Biochemist: The target is a bacterial HTH arsR-type domain-containing protein: MATNAKYWTALGDPTRRTIFELLVDRPSSVSGLANVLPVTRPAVSQHLKVLKDAGLVADTRSGKERIYRIDPDGLAAFRAEIDQFWVKTLAAYTQIVEQPTEDET

The starting antibody Fv is: VH: EVQLLESGGGLVQPGGSLRLTCATSGFTFSDSSMSWVRQAPGKGLEWVSSYNSYFGENYYADSVKGRFTISRDNSKSTLSLHMNSLRAEDSALYFCAKSGQSPPLEQSFESWGQGTLVTVSS VL: DIQMTQSPSTLSASVGDRVTITCRASQSSPFSLAWYQQKPGKAPKLLIYTIDRLYSGVPSRFSGSGSGTEFTLTISSLQPDDFATYYCQHFYKMKITFGQGTKVEIK

Computed backbone of the complex, before any changes:
């Protein structure tokens, strides 16, 4: 399993993707997210933990609440993984089209 | 060209039933959250019912719960509202509305039909 | 349930005026407030979503603001096309509530 699997796995759940896209719009607390979703506060908190463990979101304390937001470093790392995948895809396509006569690995 | 066209309104007696239909085009119907919103003559907007595409669930205003049923036919790209046990206070222009495609926009109604009039009167 | 109180109910203004409409919600909601414009005999049009995001194609003279339970729609310089009724809309726990509307009339 490649190291980029953590990002794809973290964003594989529909509810977790919805939470992530809401945070792209603006930072929020667990309560703020739960108020617009048909899931409980503990479920939102668990989804945020998965996103945080994957490096896609971070939290800071603001008064009594934790405010979650997109993690720019995590997003940059995720984009780098997509770019690397694209490079490998183009290389594989070139080999298929050219039908290499020798093993170049 | 998102298009929404409501039909099925009319005059009905109290306790009666009607089925409203919203024909849609110009977007992927099966992936879209859809709603019914009504407006009594000279009054404000009132939400009636929604289908949320992200969670695959139907939701209803308390005033219609148990009497109205929202449904979808993905093969015909058609939203329906089945209204039973109709009351005088259900008289309104009924709009079909489409939510936006992203979670922030899904909470808002970005496209609306022109409405179909329901009159409940004896 | 969420209650939405919109003020004023009616507003008289001249072209060029700055217009402010207020909406108060009974519950705080950081994602959930939208504004609509409706002209007589027409369907509503979305102006603002998620408090302060301008919807595509809406003139930049419209803006939204607010936090907590109080939210504002502002028209920076009223145009003839802006005489209409405006509604705020709240989304909470998968349910939707509209304000009662504000009619903006020519002075």
């Amino acid at each position: 399993m490649a190291t980029n699997a953590k990002y794809w796995t973290a964003l594989g759940d529909p509810t977790r993707r919805t939470i992530f896209e809401l945070l792209v719009d603006r930072p929020s607390s667990v309560s703020g997210l739960a108020n617009v979703l048909p899931v409980t506060r503990p479920a939102v908190s668990q989804h945020l933990k998965v996103l945080k463990d994957a490096g896609l979101v971070a939290d800071t304390r603001s008064g009594k609440e934790r405010i979650y937001r997109i993690d720019p470093d995590g997003l940059a790392a995720f984009r780098a993984e997509i770019d690397q995948f694209w490079v490998k895809t183009l290389a594989a396509y070139t080999q298929i089209v050219e039908q290499p006569t020798e093993d170049e690995t | 060209e998102v298009q929404l066209l409501e039909s099925g309104g009319g005059l009905v007696q109290p306790g009666g039933s009607l089925r409203l239909t919203c024909a849609t085009s110009g977007f992927t119907f099966s992936d879209s959250s859809m709603s019914w919103v009504r407006q009594a003559p000279g009054k404000g907007l009132e939400w009636v019912s929604s289908y949320n595409s992200y969670f695959g669930e139907n939701y209803y205003a308390d005033s219609v719960k148990g009497r109205f049923t929202i449904s979808r036919d993905n093969s015909k790209s058609t939203l329906s509202l089945h209204m039973n046990s109709l009351r005088a206070e259900d008289s309104a222009l009924y709009f079909c509305a489409k939510s936006g495609q992203s979670p922030p926009l899904e909470q808002s109604f970005e496209s609306w039909g022109q409405g179909t009039l329901v009159t409940v009167s004896s | 349930d969420i209650q939405m109180t919109q003020s004023p109910s009616t507003l008289s203004a001249s072209v060029g005026d700055r217009v402010t409409i207020t909406c108060r919600a009974s519950q705080s909601s950081p994602f959930s407030l939208a504004w609509y414009q409706q002209k007589p005999g027409k369907a509503p049009k979305l102006l603002i979503y998620t408090i302060d995001r301008l919807y595509s194609g809406v003139p930049s003279r419209f803006s939204g603001s607010g936090s907590g339970t109080e939210f504002t729609l502002t028209i920076s310089s009223l145009q003839p096309d802006d005489f209409a009724t405006y509604y705020c809309q709240h989304f909470y726990k998968m349910k939707i509530t509209f304000g009662q509307g504000t009619k903006v009339e020519i002075k």

Structural biologist: All structures and binding effects here are computed predictions, not measurements.

Biochemist: Numbering each chain sequentially, with H: for heavy, L: for light and no prefix for the target, what does L:S28E in CDR-L1 do?

Structural biologist: Predicted binding is essentially unchanged, so the starting design remains our reference. The serine only grazes N35, whereas the glutamate makes a backbone hydrogen bond to it, and H:P104 gains contact with L22. Neither brings a clear benefit.

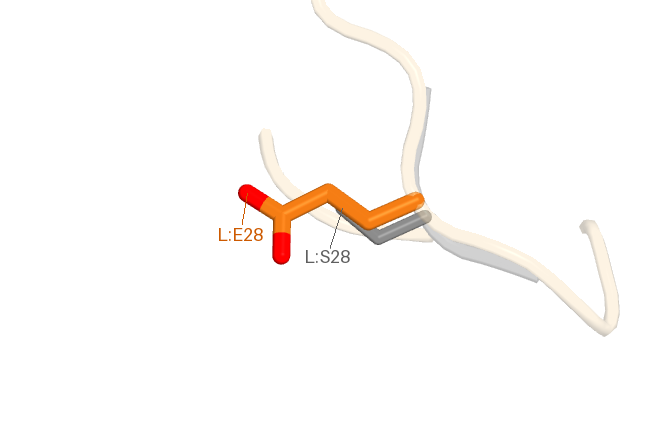
L:S28E, with the old side chain gray and the new one orange; target residues, blue in other close-ups, are too distant to appear. Only one of the repeated predictions is pictured each time, with dashes for its possible hydrogen bonds; some don't hold up in repeat predictions, and the text doesn't count them.

Biochemist: What about H:F55L in CDR-H2 with L:F31I in CDR-L1?

Structural biologist: The pair is predicted to weaken binding. In the reference, H:F55 rests against T15, L37 and P38, while L:F31 nestles among L22, R26, S28, G32, L33 and V36. The mutant cannot be placed reliably, but smaller aliphatic groups plausibly cover these patches less well than rings.

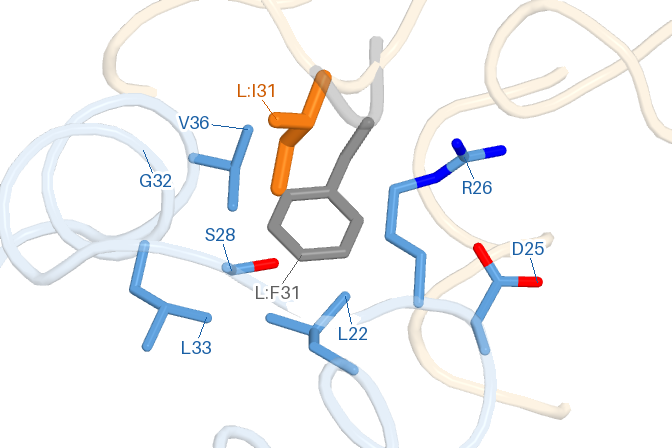
L:F31I with target residues including L22, R26, L33 and V36.

Biochemist: And L:S32Y alone, in CDR-L1?

Structural biologist: The calculation strongly disfavors it. The serine just brushes V36, and the tyrosine mutant has no dependable pose. I suspect there is too little room for a large ring beside L:F31.

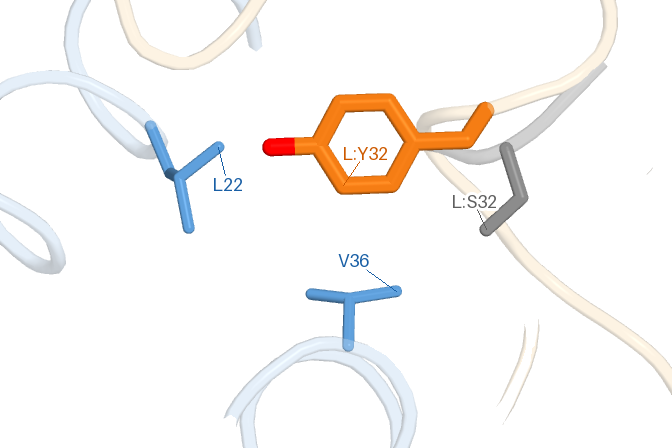
L:S32Y with target residues L22 and V36.

Biochemist: How does L:F31Y fare with L:K93S in CDR-L3?

Structural biologist: This mutant is predicted to bind more weakly. L:K93 normally hydrogen-bonds to the A34 backbone and lies against N35, the two also sharing a main-chain hydrogen bond. Serine may lack the reach, and tyrosine may push a hydroxyl into a largely nonpolar site, though the new geometry is uncertain.

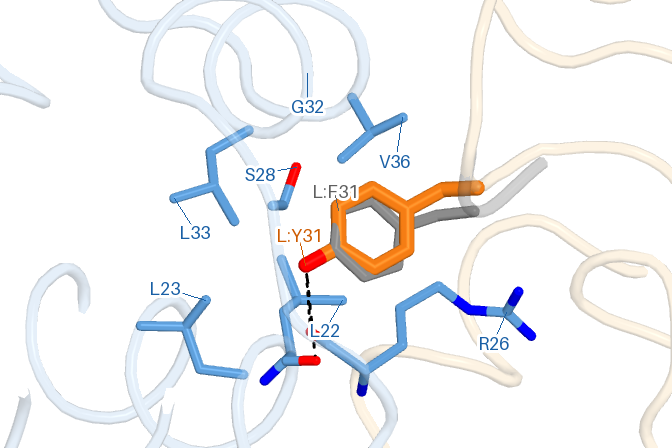
L:F31Y with target residues including L22, L23, R26 and V36.

Biochemist: Suppose we combine H:S102D in CDR-H3 and L:R53D in CDR-L2?

Structural biologist: That is predicted to weaken binding greatly. L:R53 forms a salt bridge with D25 and hydrogen-bonds to its backbone, while H:S102 lightly touches E21. No trustworthy pose emerges, but both swaps would put negative charge near a target carboxylate, so repulsion is a reasonable explanation.

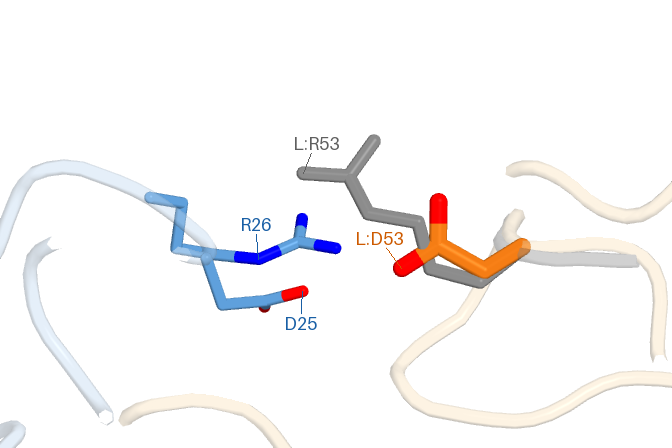
L:R53D laid onto the reference pose, with target residues D25 and R26.

Biochemist: What about L:S32L with L:R53K?

Structural biologist: It is heavily disfavored by the calculation, with no well-defined binding arrangement. Leucine may crowd the space by V36, as I suspect tyrosine does. Lysine keeps the charge but may not reproduce arginine's bonds to D25. Either swap could be responsible.

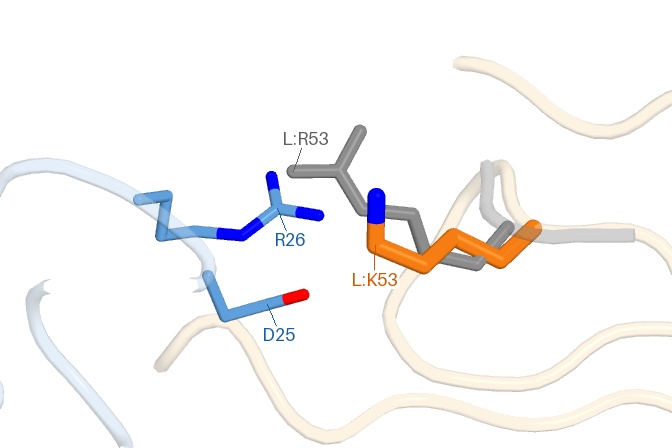
L:R53K with target residues D25 and R26.

Biochemist: And H:F55I with L:K93L?

Structural biologist: Much weaker binding is predicted. The new contacts are unclear, but leucine's side chain cannot donate lysine's hydrogen bond to A34, and branched isoleucine may fit poorly where the flat ring meets L37 and P38.

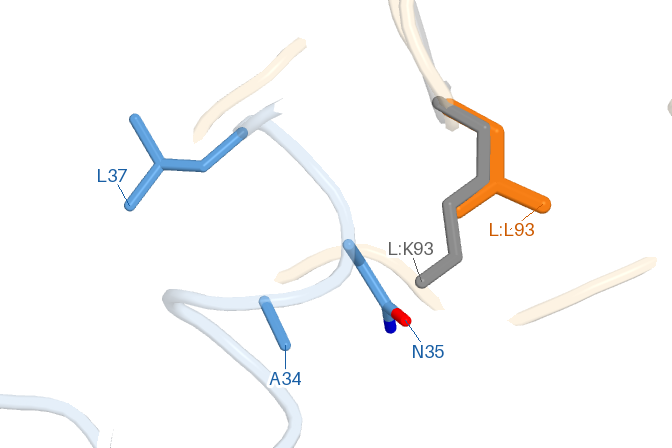
L:K93L laid onto the reference pose, with target residues A34, N35 and L37.

Biochemist: What happens with H:Q101S in CDR-H3 and L:I51V in CDR-L2?

Structural biologist: The modelled interface improves, and this mutant becomes the reference. Neither residue at H:101 contacts the target steadily, and both at L:51 merely skim R26. The gains lie elsewhere: H:P104 meets L22, L:P30 meets R26, and L:S29 hydrogen-bonds to the G32 backbone. The smaller side chains may let the loops settle differently, but I cannot credit either alone.

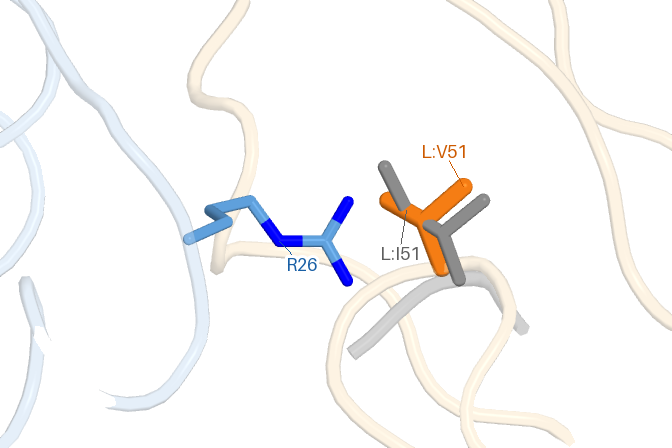
L:I51V with target residue R26.

Biochemist: From there, what do H:F55W and L:F31L do?

Structural biologist: They are predicted to weaken binding. Tryptophan keeps the old contacts and adds T18, but leucine no longer reaches L22. The L:S29 bond to G32 and the L:P30 contact with R26 also disappear, suggesting that a looser CDR-L1 outweighs any gain from the larger ring.

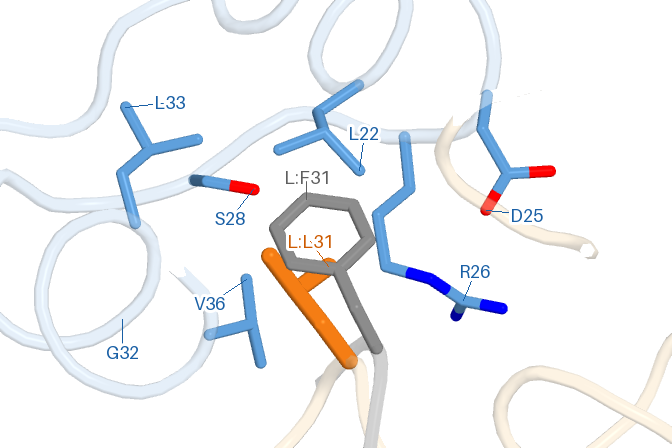
L:F31L with target residues including L22, R26, G32 and V36.

Biochemist: How about L:F31W with H:P104Y in CDR-H3?

Structural biologist: The modelled interface deteriorates sharply, leaving no reliable pose. H:P104 sits against L22 and D25, and L:F31 also touches L22, so enlarging both may overcrowd that area. Losing proline could also alter the loop's shape.

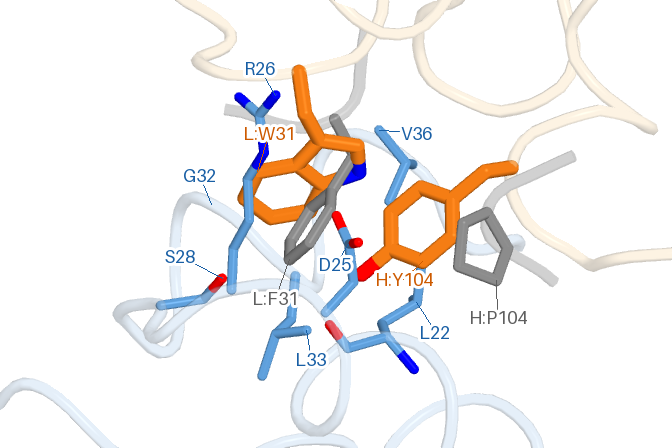
L:F31W and H:P104Y with target residues including L22, D25, R26 and V36.

Biochemist: And H:F55L with L:K93M?

Structural biologist: This mutant is predicted to bind far more weakly. In the current reference, L:K93 hydrogen-bonds to the backbones of both A34 and V39. Methionine is similarly slender but has no amino group, and leucine removes the ring beside L37 and P38. Both losses could matter, although the mutant's placement is unresolved.

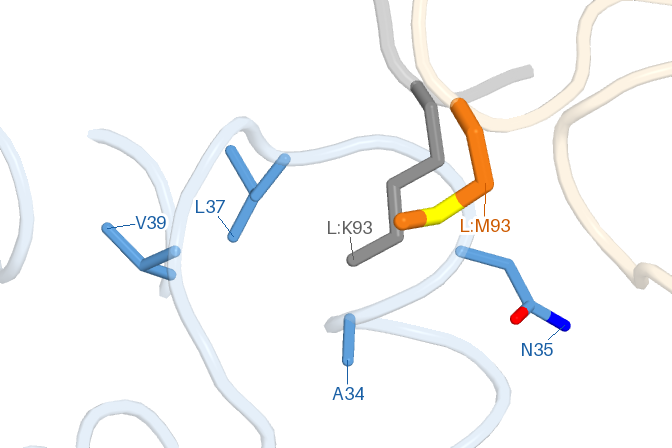
L:K93M with target residues A34, N35, L37 and V39.

Biochemist: What about L:S29G in CDR-L1 with L:R53G?

Structural biologist: The calculation disfavors them by a wide margin. Glycine can supply neither serine's side-chain bond to G32 nor arginine's salt bridge to D25, and it may make both loops floppier. That is inference, since the mutant has no convincing pose.

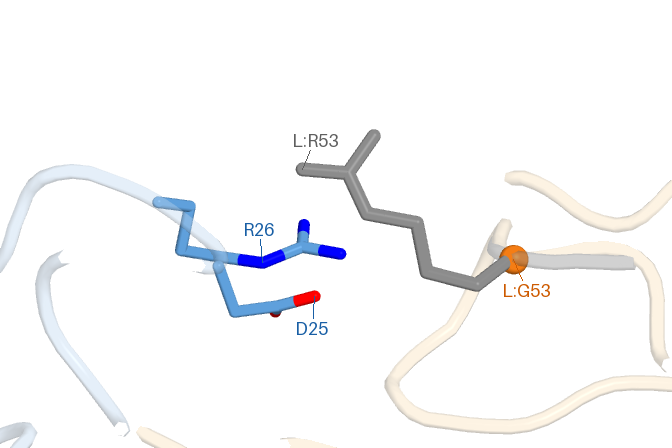
L:R53G laid onto the reference pose, with target residues D25 and R26.

Biochemist: How do H:E106P in CDR-H3 and L:V51T fare?

Structural biologist: They are predicted to strengthen binding, and both join the reference. H:106 has no stable target contact before or after, and L:51 gives up its faint touch on R26. L:F31 gains D25, yet H:P103 loses T18 and L22, and H:Q107 loses V36. These contacts do not explain the gain; a stiffer loop or the removal of a negative charge might contribute.

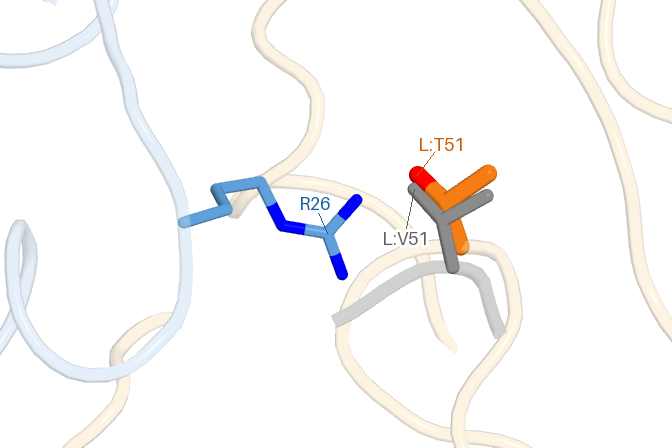
L:V51T with target residue R26.

Biochemist: What do L:Y92N and L:K93D do in CDR-L3?

Structural biologist: The modelled interface deteriorates severely. Tyrosine lies against N35, which asparagine hardly reaches. Aspartate keeps the main-chain bond to N35 but loses the bonds to A34 and V39, presumably because a carboxylate cannot donate hydrogen bonds to backbone carbonyls.

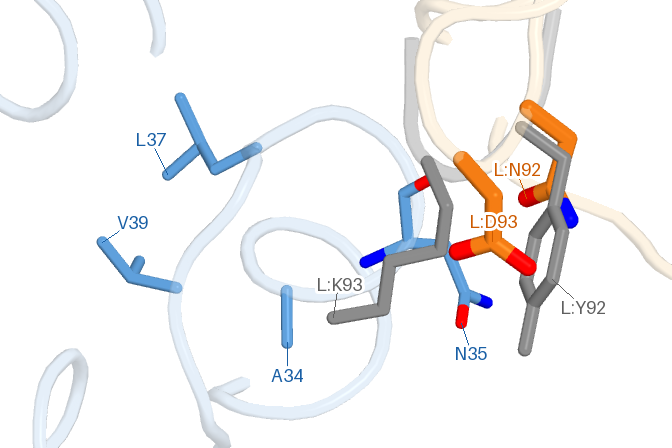
L:K93D and L:Y92N with target residues A34, N35, L37 and V39.

Biochemist: And H:Y54R alone, in CDR-H2?

Structural biologist: This mutant is predicted to bind more tightly and becomes the reference. Tyrosine makes only glancing contact with P14, T18 and E21, whereas arginine forms a salt bridge with E21. That attraction apparently outweighs having the positive R17 nearby.

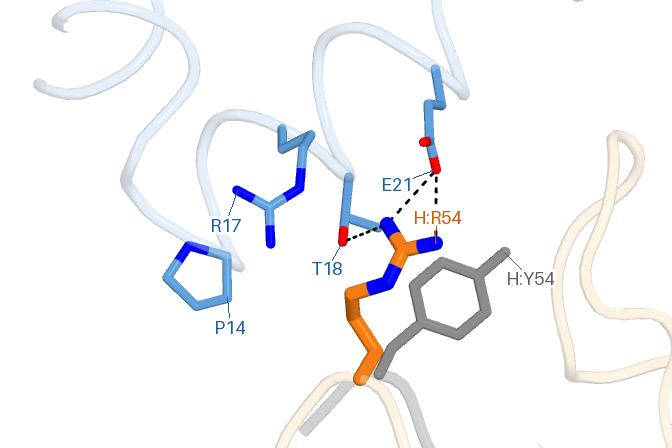
H:Y54R with target residues P14, R17, T18 and E21.

Biochemist: What about H:Y59M in the same loop?

Structural biologist: The calculation finds little difference, so the reference keeps tyrosine. Its ring just grazes P38, and methionine makes no lasting contact, suggesting that this touch contributes little.

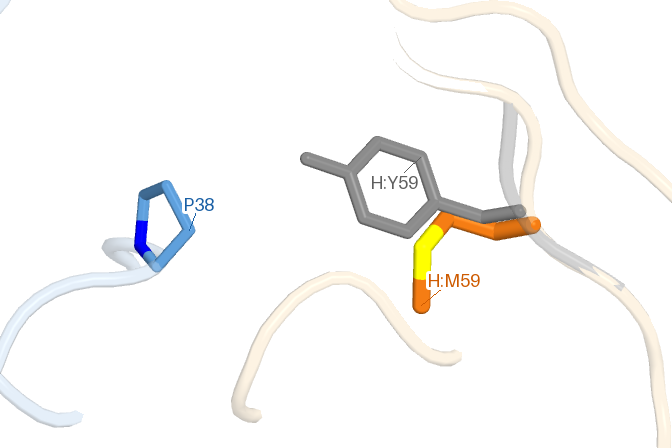
H:Y59M with target residue P38.

Biochemist: And H:F55D with L:S28G?

Structural biologist: The pair is disfavored by the calculation. H:F55 now covers T15, T18, L37 and P38, while aspartate retains only P38, probably being too short and polar for this patch. Glycine loses the backbone hydrogen bond that L:S28 makes to N35 in this reference. L:K93 also settles against N35 but loses its bond to V39.

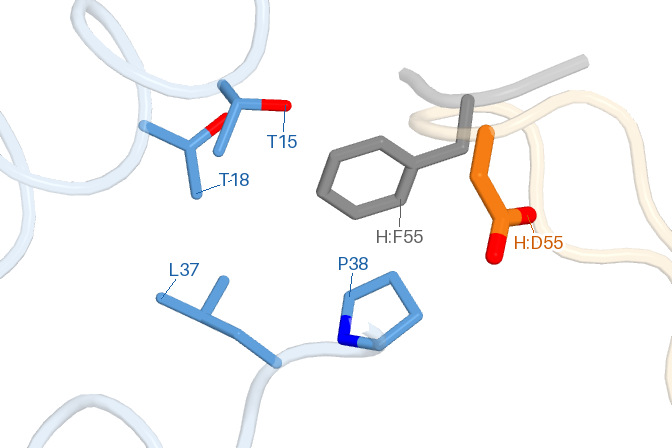
H:F55D with target residues T15, T18, L37 and P38.

Biochemist: Which design comes out best overall?

Structural biologist: The one carrying H:Y54R, H:Q101S, H:E106P and L:I51T, the last reached by way of valine. It is predicted to bind far more tightly than the start, with moderate confidence in the modelled interface.

Its sequence is: VH: EVQLLESGGGLVQPGGSLRLTCATSGFTFSDSSMSWVRQAPGKGLEWVSSYNSRFGENYYADSVKGRFTISRDNSKSTLSLHMNSLRAEDSALYFCAKSGSSPPLPQSFESWGQGTLVTVSS VL: DIQMTQSPSTLSASVGDRVTITCRASQSSPFSLAWYQQKPGKAPKLLIYTTDRLYSGVPSRFSGSGSGTEFTLTISSLQPDDFATYYCQHFYKMKITFGQGTKVEIK

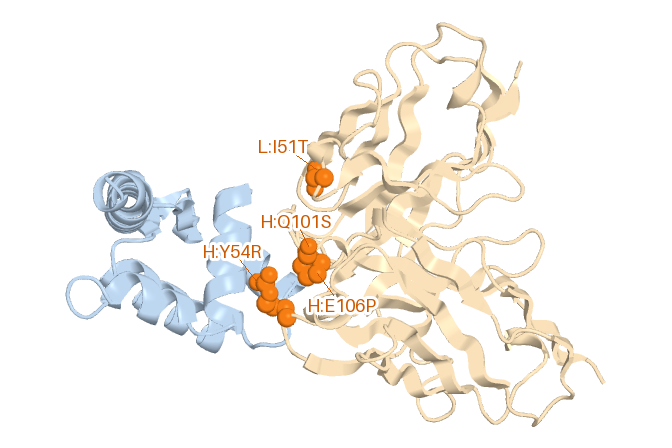
The final complex, with the target pale blue, the binder pale orange and side chains that differ from the start as orange spheres.

Biochemist: So what does this target want from a binder?

Structural biologist: The predictions favor aromatic packing flanked by well-placed charges and hydrogen bonds. They support phenylalanine at L:31, against L22, L33 and V36, and at H:55, against T15, T18, L37 and P38. Arginines at H:54 and L:53 suit the acidic E21 and D25, while L:D52 pairs with R26. Lysine at L:93 donates hydrogen bonds to the A34 and V39 backbones, with L:Y92 resting on N35. Small or loop-stiffening residues at H:101, H:106 and L:51 are favored in combination, perhaps indirectly.

The calculation disfavors bulk at L:32, along with mutants that replace either phenylalanine, remove the amino group at L:93, or put acids beside E21 and D25. Most of that evidence comes from paired swaps, so the clearest single-position preferences are serine over tyrosine at L:32 and arginine over tyrosine at H:54.